# Mutating an antibody Fv against a putative monooxygenase

The target is a putative monooxygenase from *Roseisalinus antarcticus*.

Target sequence (residues cited without a prefix): MEQPVEQRLVAKITAVPGKEAELGQMLTRLVTDTRSEEGCLRYDLYQDPDDAGTWIFVENWASYEIWQKHVNGPGFQAFKKAIVGIAATGPYKFDDFA

Starting Fv (heavy chain H: and light chain L:, each numbered sequentially): VH: EVKLEESGGGLVQPGGSMKLSCAASGFTFDFYAMDWVRQSPEKGLEWVAEILPESSNPAIHYAESVKGRFTVSRDDSKSSVYLQMNSLRAEDTGIYYCSGPVFEYWGQGTLVTVSA VL: QVVLTQSPGIMSASPGEKVTITCSASSSVDDMYWFQQKPGTSPKLWIYSTSYLNSGVPARFRGSGSGTSYSLTISRMEAEDAATYYCQQDDGDTTTFGGGTKLEIK

Co-folded model of the target and the binder:
Amino acid sequence: MEQPVEQRLVAKITAVPGKEAELGQMLTRLVTDTRSEEGCLRYDLYQDPDDAGTWIFVENWASYEIWQKHVNGPGFQAFKKAIVGIAATGPYKFDDFA
Amino acid sequence: EVKLEESGGGLVQPGGSMKLSCAASGFTFDFYAMDWVRQSPEKGLEWVAEILPESSNPAIHYAESVKGRFTVSRDDSKSSVYLQMNSLRAEDTGIYYCSGPVFEYWGQGTLVTVSA
Amino acid sequence: QVVLTQSPGIMSASPGEKVTITCSASSSVDDMYWFQQKPGTSPKLWIYSTSYLNSGVPARFRGSGSGTSYSLTISRMEAEDAATYYCQQDDGDTTTFGGGTKLEIK
């Protein structure tokens, strides 16, 4: 039987100009809520020092299926709705490569 | 624990007005959209209105059947959402639920009866 | 707006029977949500994002579908599954519910 494979990924999201602080507040809350989810191993938020509207998540999940449940779950879907008009791009996922 | 509690329902005559309230707790209210949904035996569940976060992009959406008569609003400092209902009609009779985020949680509902 | 049509409107099933409830959308939607409601109680989110069971939902439930055709299936009917089931979609601006399917135990 296949063992679950830990998923490591990065996600990028950018703010609508003028909405950088509002997006930051929402992303900080998402970090808190997501860290409490079963199978969330890491969920850290970084801000681009040269662009206050650009944010990166560094994420570790116990398995791909757990990550799928997170992104399809009601909590993440509520977040996606809440950022309409606040986020300009993303979140975009980047898988680990090396 | 997430809790939603509706209040303000009751008996009202056609053409009258009524304001419903929903008090929320157990989640970061000001970051999430909230919805009103009503229910009657004839129509089942019927979405009424949605209000997005005030601090972000306060888009408000209404079902066609209530546009121009109902106004949804929110007070994030009180973790509350409101539904002002004017020009009420018999077909507005039903149980009114506050629901969110993304219909994950529902209150117990408040009954609105529009009858002469 | 997207109109959701549930079928059947009312049905009965004996314990152990397979139950399928369908929800047809008037135009393509990305996902479908299902709610269970018993008399005198509020609706409960039952299946989210088409196929994911909400917390506490028995494994005998399954959601499936894509585009304009979605279904909720119970592999083996139990008495506690008697309820009204509603499908729901959100196209970003408006939300619509299906008309409901009342499922009775026989």

Every structure and binding outcome here is a computational prediction, and none has been measured.

## Trial 1

H:Asn57→Glu and H:Pro101→Arg replace residues that graze the target's Val84 and Gly85, and its Ala78, respectively. Carrying both, the binder is predicted to bind better than the starting design, and becomes the template for further mutation.

The glutamate brushes Val84 and the arginine Pro74, Gly75 and Ala78, while H:Thr28 loses its hydrogen bond to Arg29. These faint contacts do not explain the gain.

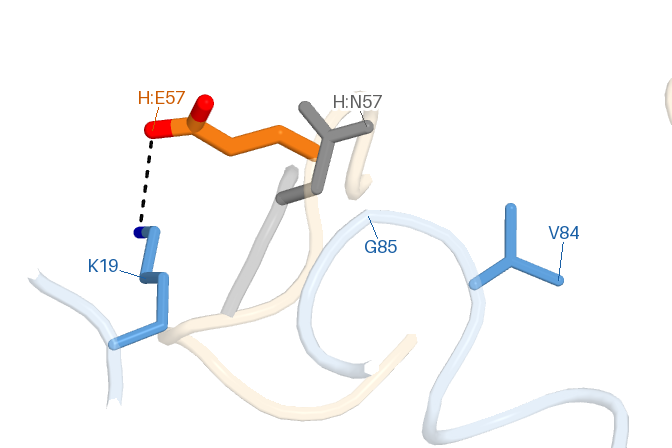
H:Asn57→Glu near Lys19, Val84 and Gly85, with the old side chain gray, the new one orange and target residues blue. Dashes in these pictures mark polar contacts in a single prediction; the discussion ignores those that don't recur across predictions.

## Trial 2

H:Arg101→Leu alters the light contact with Pro74, Gly75 and Ala78. The computed verdict is reduced binding, so arginine stays.

Leucine skims only Pro74 and Ala78. Arginine's reach or charge may matter, although the contacts say little.

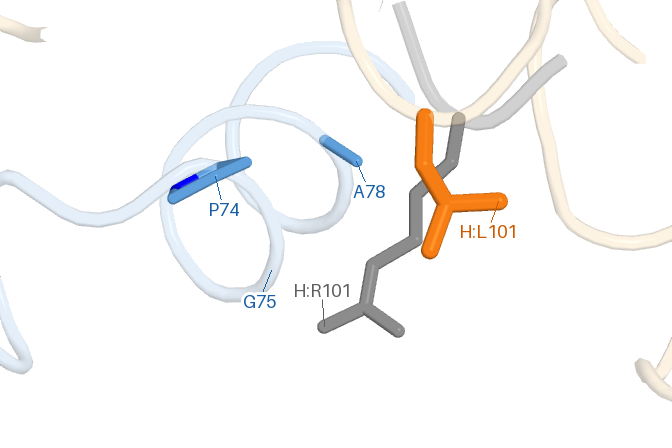
H:Arg101→Leu beside Pro74, Gly75 and Ala78.

## Trial 3

Consider L:Asp90→His, at a CDR-L3 residue that forms a salt bridge with Lys81. Predicted affinity falls below the template's, and aspartate is retained.

Histidine makes no lasting target contact. Being mostly neutral, it probably cannot replace a carboxylate as the lysine's partner.

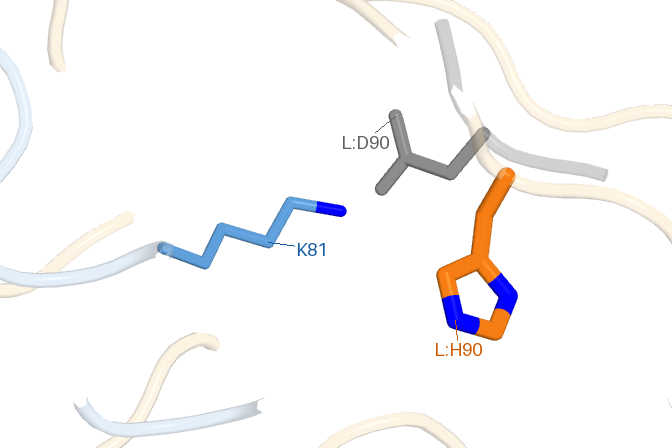
L:Asp90→His opposite Lys81.

## Trial 4

H:Thr28→Ser and H:Phe31→Asn lie in CDR-H1, where threonine rests on Arg29 and phenylalanine on Met26, Arg29, Leu30 and Phe79. Placed in the template, they shift predicted binding favorably, and both are carried forward.

Serine adds a hydrogen bond to Asp33. Asparagine keeps most of the ring's packing and hydrogen-bonds to Arg29 and the Met26 backbone, while H:Tyr32 gains contact with Phe79. Small polar groups seem to suit this charged helix, though neither mutation can be credited alone.

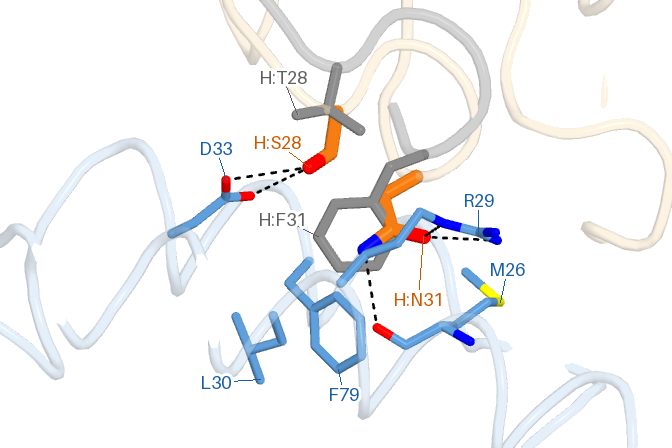
H:Phe31→Asn and H:Thr28→Ser against Met26, Arg29, Leu30, Asp33 and Phe79.

## Trial 5

H:Tyr32→Ser and L:Tyr48→Ala remove two rings. The first hydrogen-bonds to Asp33 and lies against Ala78 and Phe79, and the second, a framework residue, covers Asn72, Gly73 and Pro74. With both mutations included, the binder is expected to fall far short of the template, which stands.

No reliable bound arrangement emerges. Losing so much packing surface is a plausible cause.

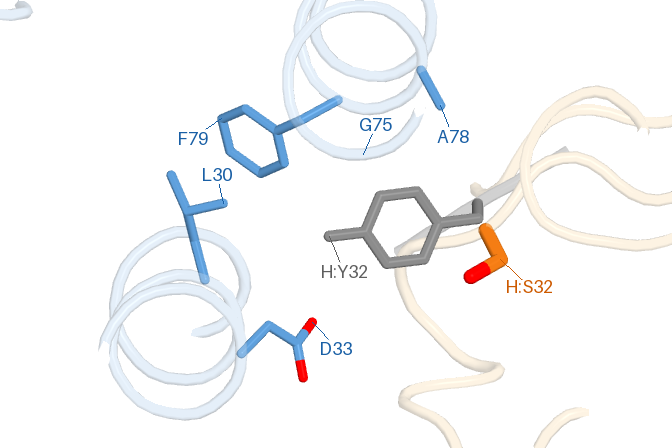
H:Tyr32→Ser, laid onto the template's pose, near Asp33, Ala78 and Phe79.

## Trial 6

H:Asp30→Asn, at the edge of Arg29, accompanies L:Ser49→Tyr and L:Tyr52→Trp. Both original light-chain residues hydrogen-bond to Asn72, the serine to its backbone, and the tyrosine also leans on Lys69. Carrying all three, the binder is predicted to bind far worse, and is set aside.

The asparagine packs against Arg29. Both new rings touch Asn72, and tryptophan reaches Gln68, but neither hydrogen bond survives. Added bulk may fit this patch poorly.

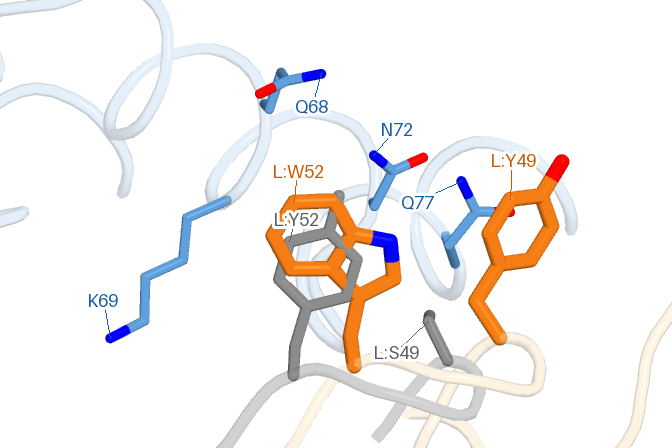
L:Tyr52→Trp and L:Ser49→Tyr around Gln68, Lys69 and Asn72.

## Trial 7

H:Arg101→Thr shortens a side chain that now brushes Asp33 as well as Pro74, Gly75 and Ala78. The modelled verdict is weaker binding, leaving the template unchanged.

Like leucine, threonine grazes only Pro74 and Ala78. The shared result suggests that a long, positive side chain is useful near the acidic Asp33.

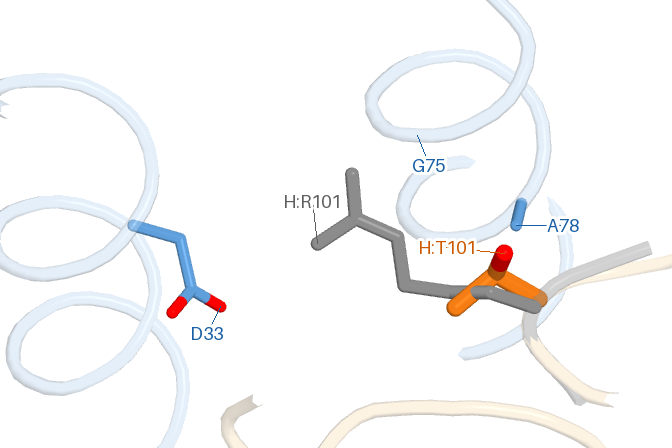
H:Arg101→Thr near Asp33, Gly75 and Ala78.

## Trial 8

Consider H:Val102→Leu, at a CDR-H3 residue resting on Ala78. Predicted affinity rises, and this variant becomes the template.

Leucine keeps that contact, and neighboring H:Arg101 settles against Gly75. The extra carbon probably improves the fit over the small, nonpolar alanine.

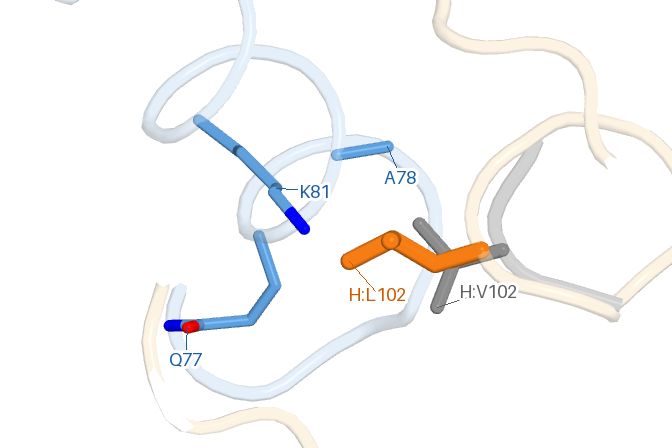
H:Val102→Leu facing Gln77, Ala78 and Lys81.

## Trial 9

H:Ser56→Gln replaces a hydrogen-bond partner of the Ala82 backbone, and H:Arg101→Leu a residue lying against Gly75. Together they shift predicted binding unfavorably, and neither is kept.

Glutamine finds no stable partner and leucine touches the target only lightly. H:Leu52 leaves Lys81, and H:Ser55 loses hydrogen bonds to Lys19 and Glu22. Since H:Arg101→Leu was unfavorable alone, the glutamine need not be responsible.

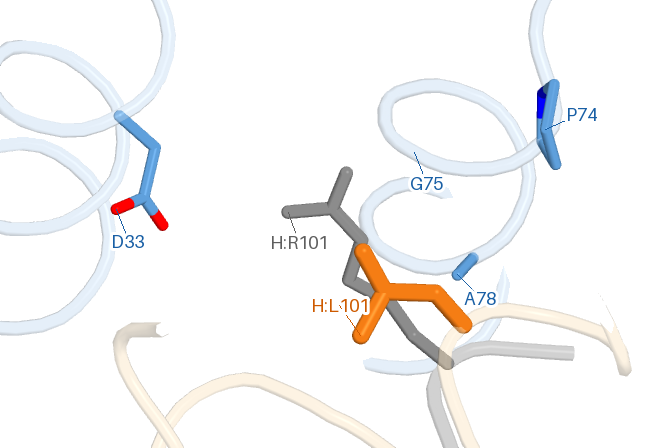
H:Arg101→Leu near Asp33, Pro74, Gly75 and Ala78.

## Trial 10

H:Pro53→Leu, H:Ser56→Asp and L:Tyr48→Ile change the proline against Met26 and Ala82, the serine bonded to Ala82, and the ring over Asn72, Gly73 and Pro74. With these included, the binder is expected to trail the template by a wide margin, and is dropped.

Leucine retains proline's partners, but aspartate disengages and isoleucine misses Asn72. Aspartate cannot donate a hydrogen bond to a backbone carbonyl, and losing proline may loosen CDR-H2.

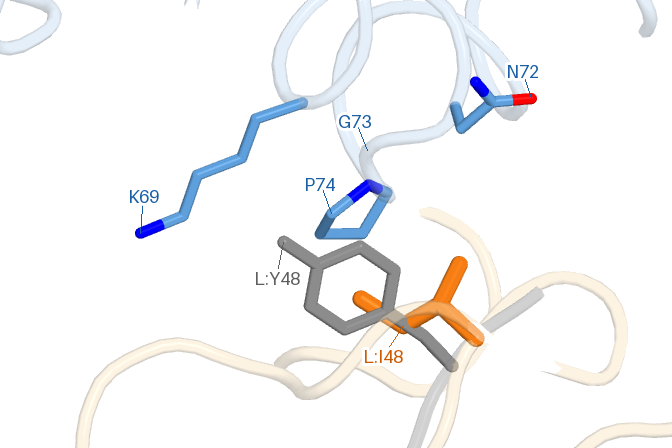
L:Tyr48→Ile beside Lys69, Asn72, Gly73 and Pro74.

## Trial 11

H:Asp30→Thr, H:Tyr32→Arg and H:Glu57→Tyr arrive together. In the template, the aspartate pairs with Arg29, the tyrosine bridges Asp33, Ala78 and Phe79, and the glutamate pairs with Lys19 while its backbone bonds to Val84. Carrying these mutations, the binder is predicted to bind much worse, so the template remains.

Both salt bridges disappear, as do hydrogen bonds from H:Ser28 and H:Asn31. The new arginine pairs with Asp33 but abandons the nonpolar contacts and approaches Arg29, which probably repels it.

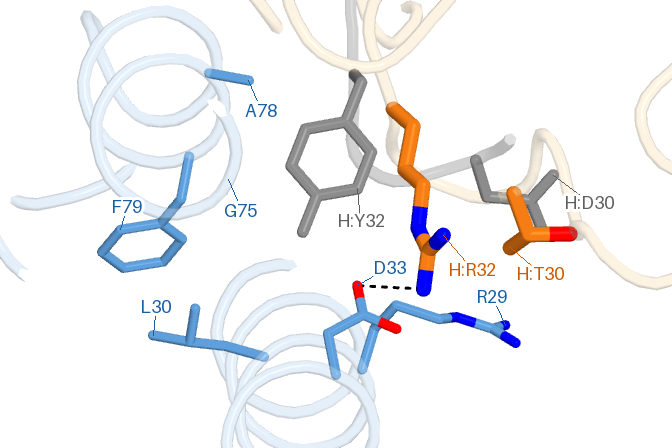
H:Tyr32→Arg and H:Asp30→Thr near Arg29, Asp33, Ala78 and Phe79.

## Trial 12

H:Asp30→Trp, H:Asn31→Leu and H:Ser56→Ile put hydrophobic groups in place of polar partners of Arg29, Met26 and the Ala82 backbone. The computed verdict is greatly reduced binding, and all three are discarded.

Tryptophan spreads over Gln25, Met26 and Arg29, leucine preserves asparagine's packing, and isoleucine holds no contact. The added nonpolar surface apparently cannot repay the lost salt bridge and hydrogen bonds.

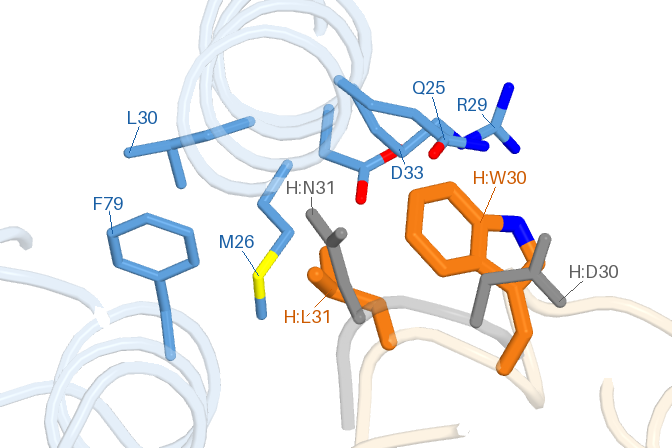
H:Asn31→Leu and H:Asp30→Trp against Gln25, Met26, Arg29 and Phe79.

## Trial 13

Consider H:Ser56→Gly, H:Leu102→Phe and L:Tyr52→Asp, at residues that engage Ala82, Ala78, and Lys69 with Asn72, respectively. Predicted affinity drops sharply, and the template is kept.

Phenylalanine adds contact with Pro74, and H:Arg101 pairs with Glu37. However, glycine loses the hydrogen bond and aspartate only skims the ring's former partners. These losses may dominate, leaving phenylalanine's own effect unknown.

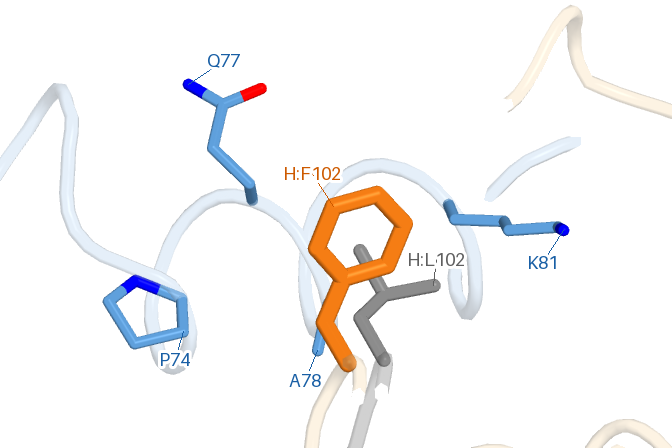
H:Leu102→Phe near Pro74, Gln77, Ala78 and Lys81.

## Trial 14

H:Tyr32→Val and H:Pro53→Gly shrink the tyrosine spanning Asp33, Ala78 and Phe79 and the proline touching Met26 and Ala82. Placed in the template, they shift predicted binding strongly downward, and are not adopted.

Neither new residue holds a target contact, and H:Ser28 and H:Asn31 each lose a hydrogen bond. The original rings may support the surrounding loops as well as supplying contact surface.

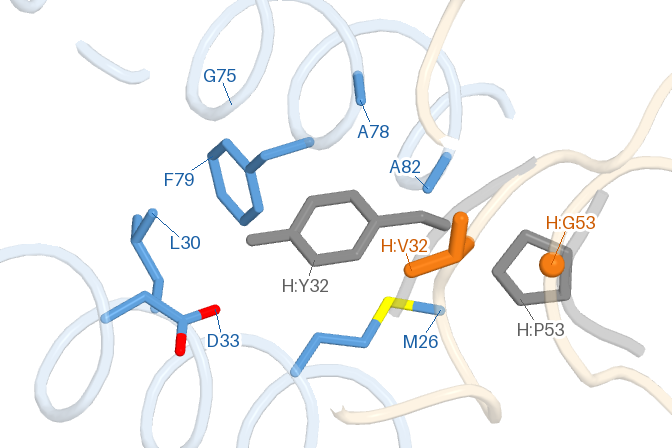
H:Tyr32→Val and H:Pro53→Gly near Met26, Asp33, Ala78, Phe79 and Ala82.

## Trial 15

H:Ser28→Thr, H:Asn31→Phe and H:Glu57→Asn restore starting residues where the template bonds to Asp33, to Met26 and Arg29, and to Lys19 and Val84, respectively. With these reversions, the binder is expected to underperform the template, which is retained.

Threonine still bonds to Asp33. Phenylalanine regains Leu30 but forfeits the hydrogen bonds, and asparagine keeps the Val84 backbone bond without the Lys19 salt bridge. Positions H:31 and H:57 are therefore the likelier causes.

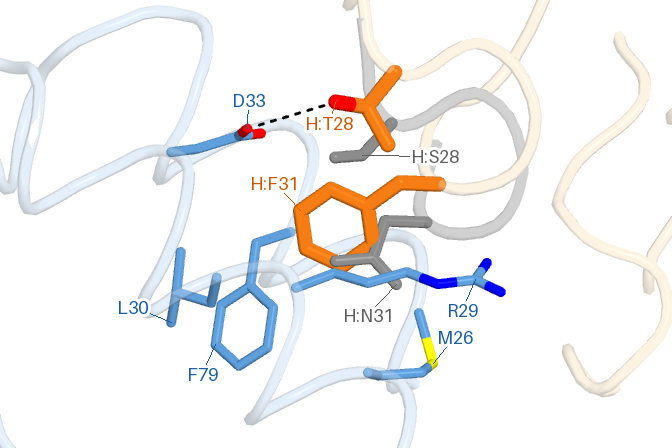
H:Asn31→Phe and H:Ser28→Thr against Met26, Arg29, Leu30, Asp33 and Phe79.

## Trial 16

H:Ser56→Gln, H:Pro58→Tyr and L:Tyr52→Phe alter the serine bonded to Ala82, a proline with no lasting target contact, and the ring that lies on Lys69 and hydrogen-bonds to Asn72. Carrying all three, the binder is predicted to bind better, and becomes the template.

Glutamine now bonds to the backbones of Ala82 and Val84. Phenylalanine gives up the hydrogen bond but covers Gln68, Lys69 and Asn72, and H:Asp30 loses its salt bridge. H:Tyr58 makes no steady contact but may reposition the loop, which could explain why glutamine engages here and not in trial 9.

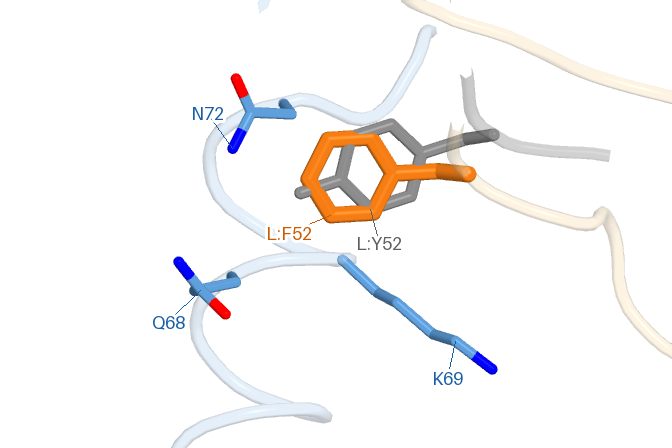
L:Tyr52→Phe against Gln68, Lys69 and Asn72.

## Trial 17

H:Gln56→Val and L:Ser49→Gln both replace hydrogen-bond partners of the target backbone, at Ala82 and Val84 and at Asn72, respectively. The modelled verdict is much weaker binding, so the template stays.

The new residues still touch Ala82 and Asn72, but those hydrogen bonds vanish. Valine has no polar side-chain group, and glutamine is perhaps too long for serine's place.

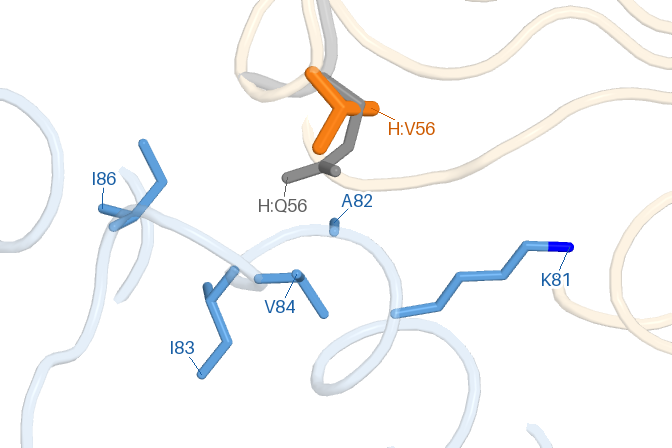
H:Gln56→Val beside Lys81, Ala82, Ile83, Val84 and Ile86.

## What the predictions favor

The best design comes from trial 16 and also carries the mutations of trials 1, 4 and 8. Its interface is modelled with confidence, and it is predicted to bind far better than the starting Fv.

Final sequence: VH: EVKLEESGGGLVQPGGSMKLSCAASGFSFDNYAMDWVRQSPEKGLEWVAEILPESQEYAIHYAESVKGRFTVSRDDSKSSVYLQMNSLRAEDTGIYYCSGRLFEYWGQGTLVTVSA VL: QVVLTQSPGIMSASPGEKVTITCSASSSVDDMYWFQQKPGTSPKLWIYSTSFLNSGVPARFRGSGSGTSYSLTISRMEAEDAATYYCQQDDGDTTTFGGGTKLEIK

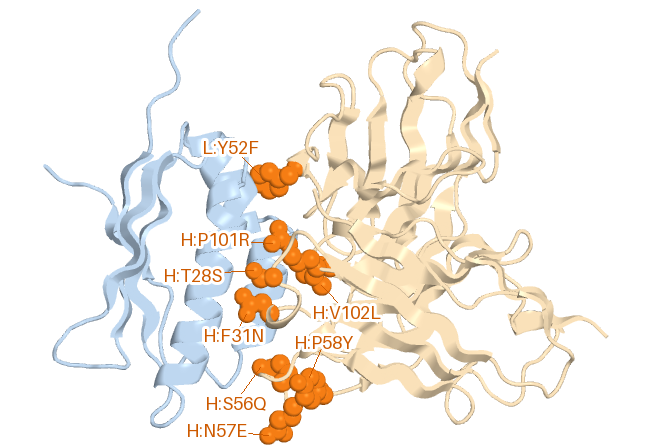
The whole final complex, with the target pale blue, the binder pale orange and side chains that differ from the start as orange spheres.

Single mutations give the clearest guidance. The predictions favor aspartate at L:90, which joins H:Glu50 in pairing with Lys81; arginine at H:101, which pairs with Asp33 in the final model; and leucine over valine at H:102, against Ala78.

The remaining preferences are inferred from combined mutations. The helix from Met26 to Asp33 appears to suit small polar residues at H:28 and H:31, with tyrosine at H:32 linking Asp33 to Ala78 and Phe79. Around Ala82, the models favor proline at H:53 and a hydrogen-bond donor at H:56, namely serine or, in the final context, glutamine. From Gln68 to Pro74, they favor tyrosine at L:48, serine at L:49, and phenylalanine or tyrosine at L:52.

The changes to avoid, by these predictions, are removing the charges at L:90 and H:101, stripping the rings from H:32, H:53 or L:48, enlarging L:49, and trading the polar groups at H:31 and H:56 for hydrophobic bulk.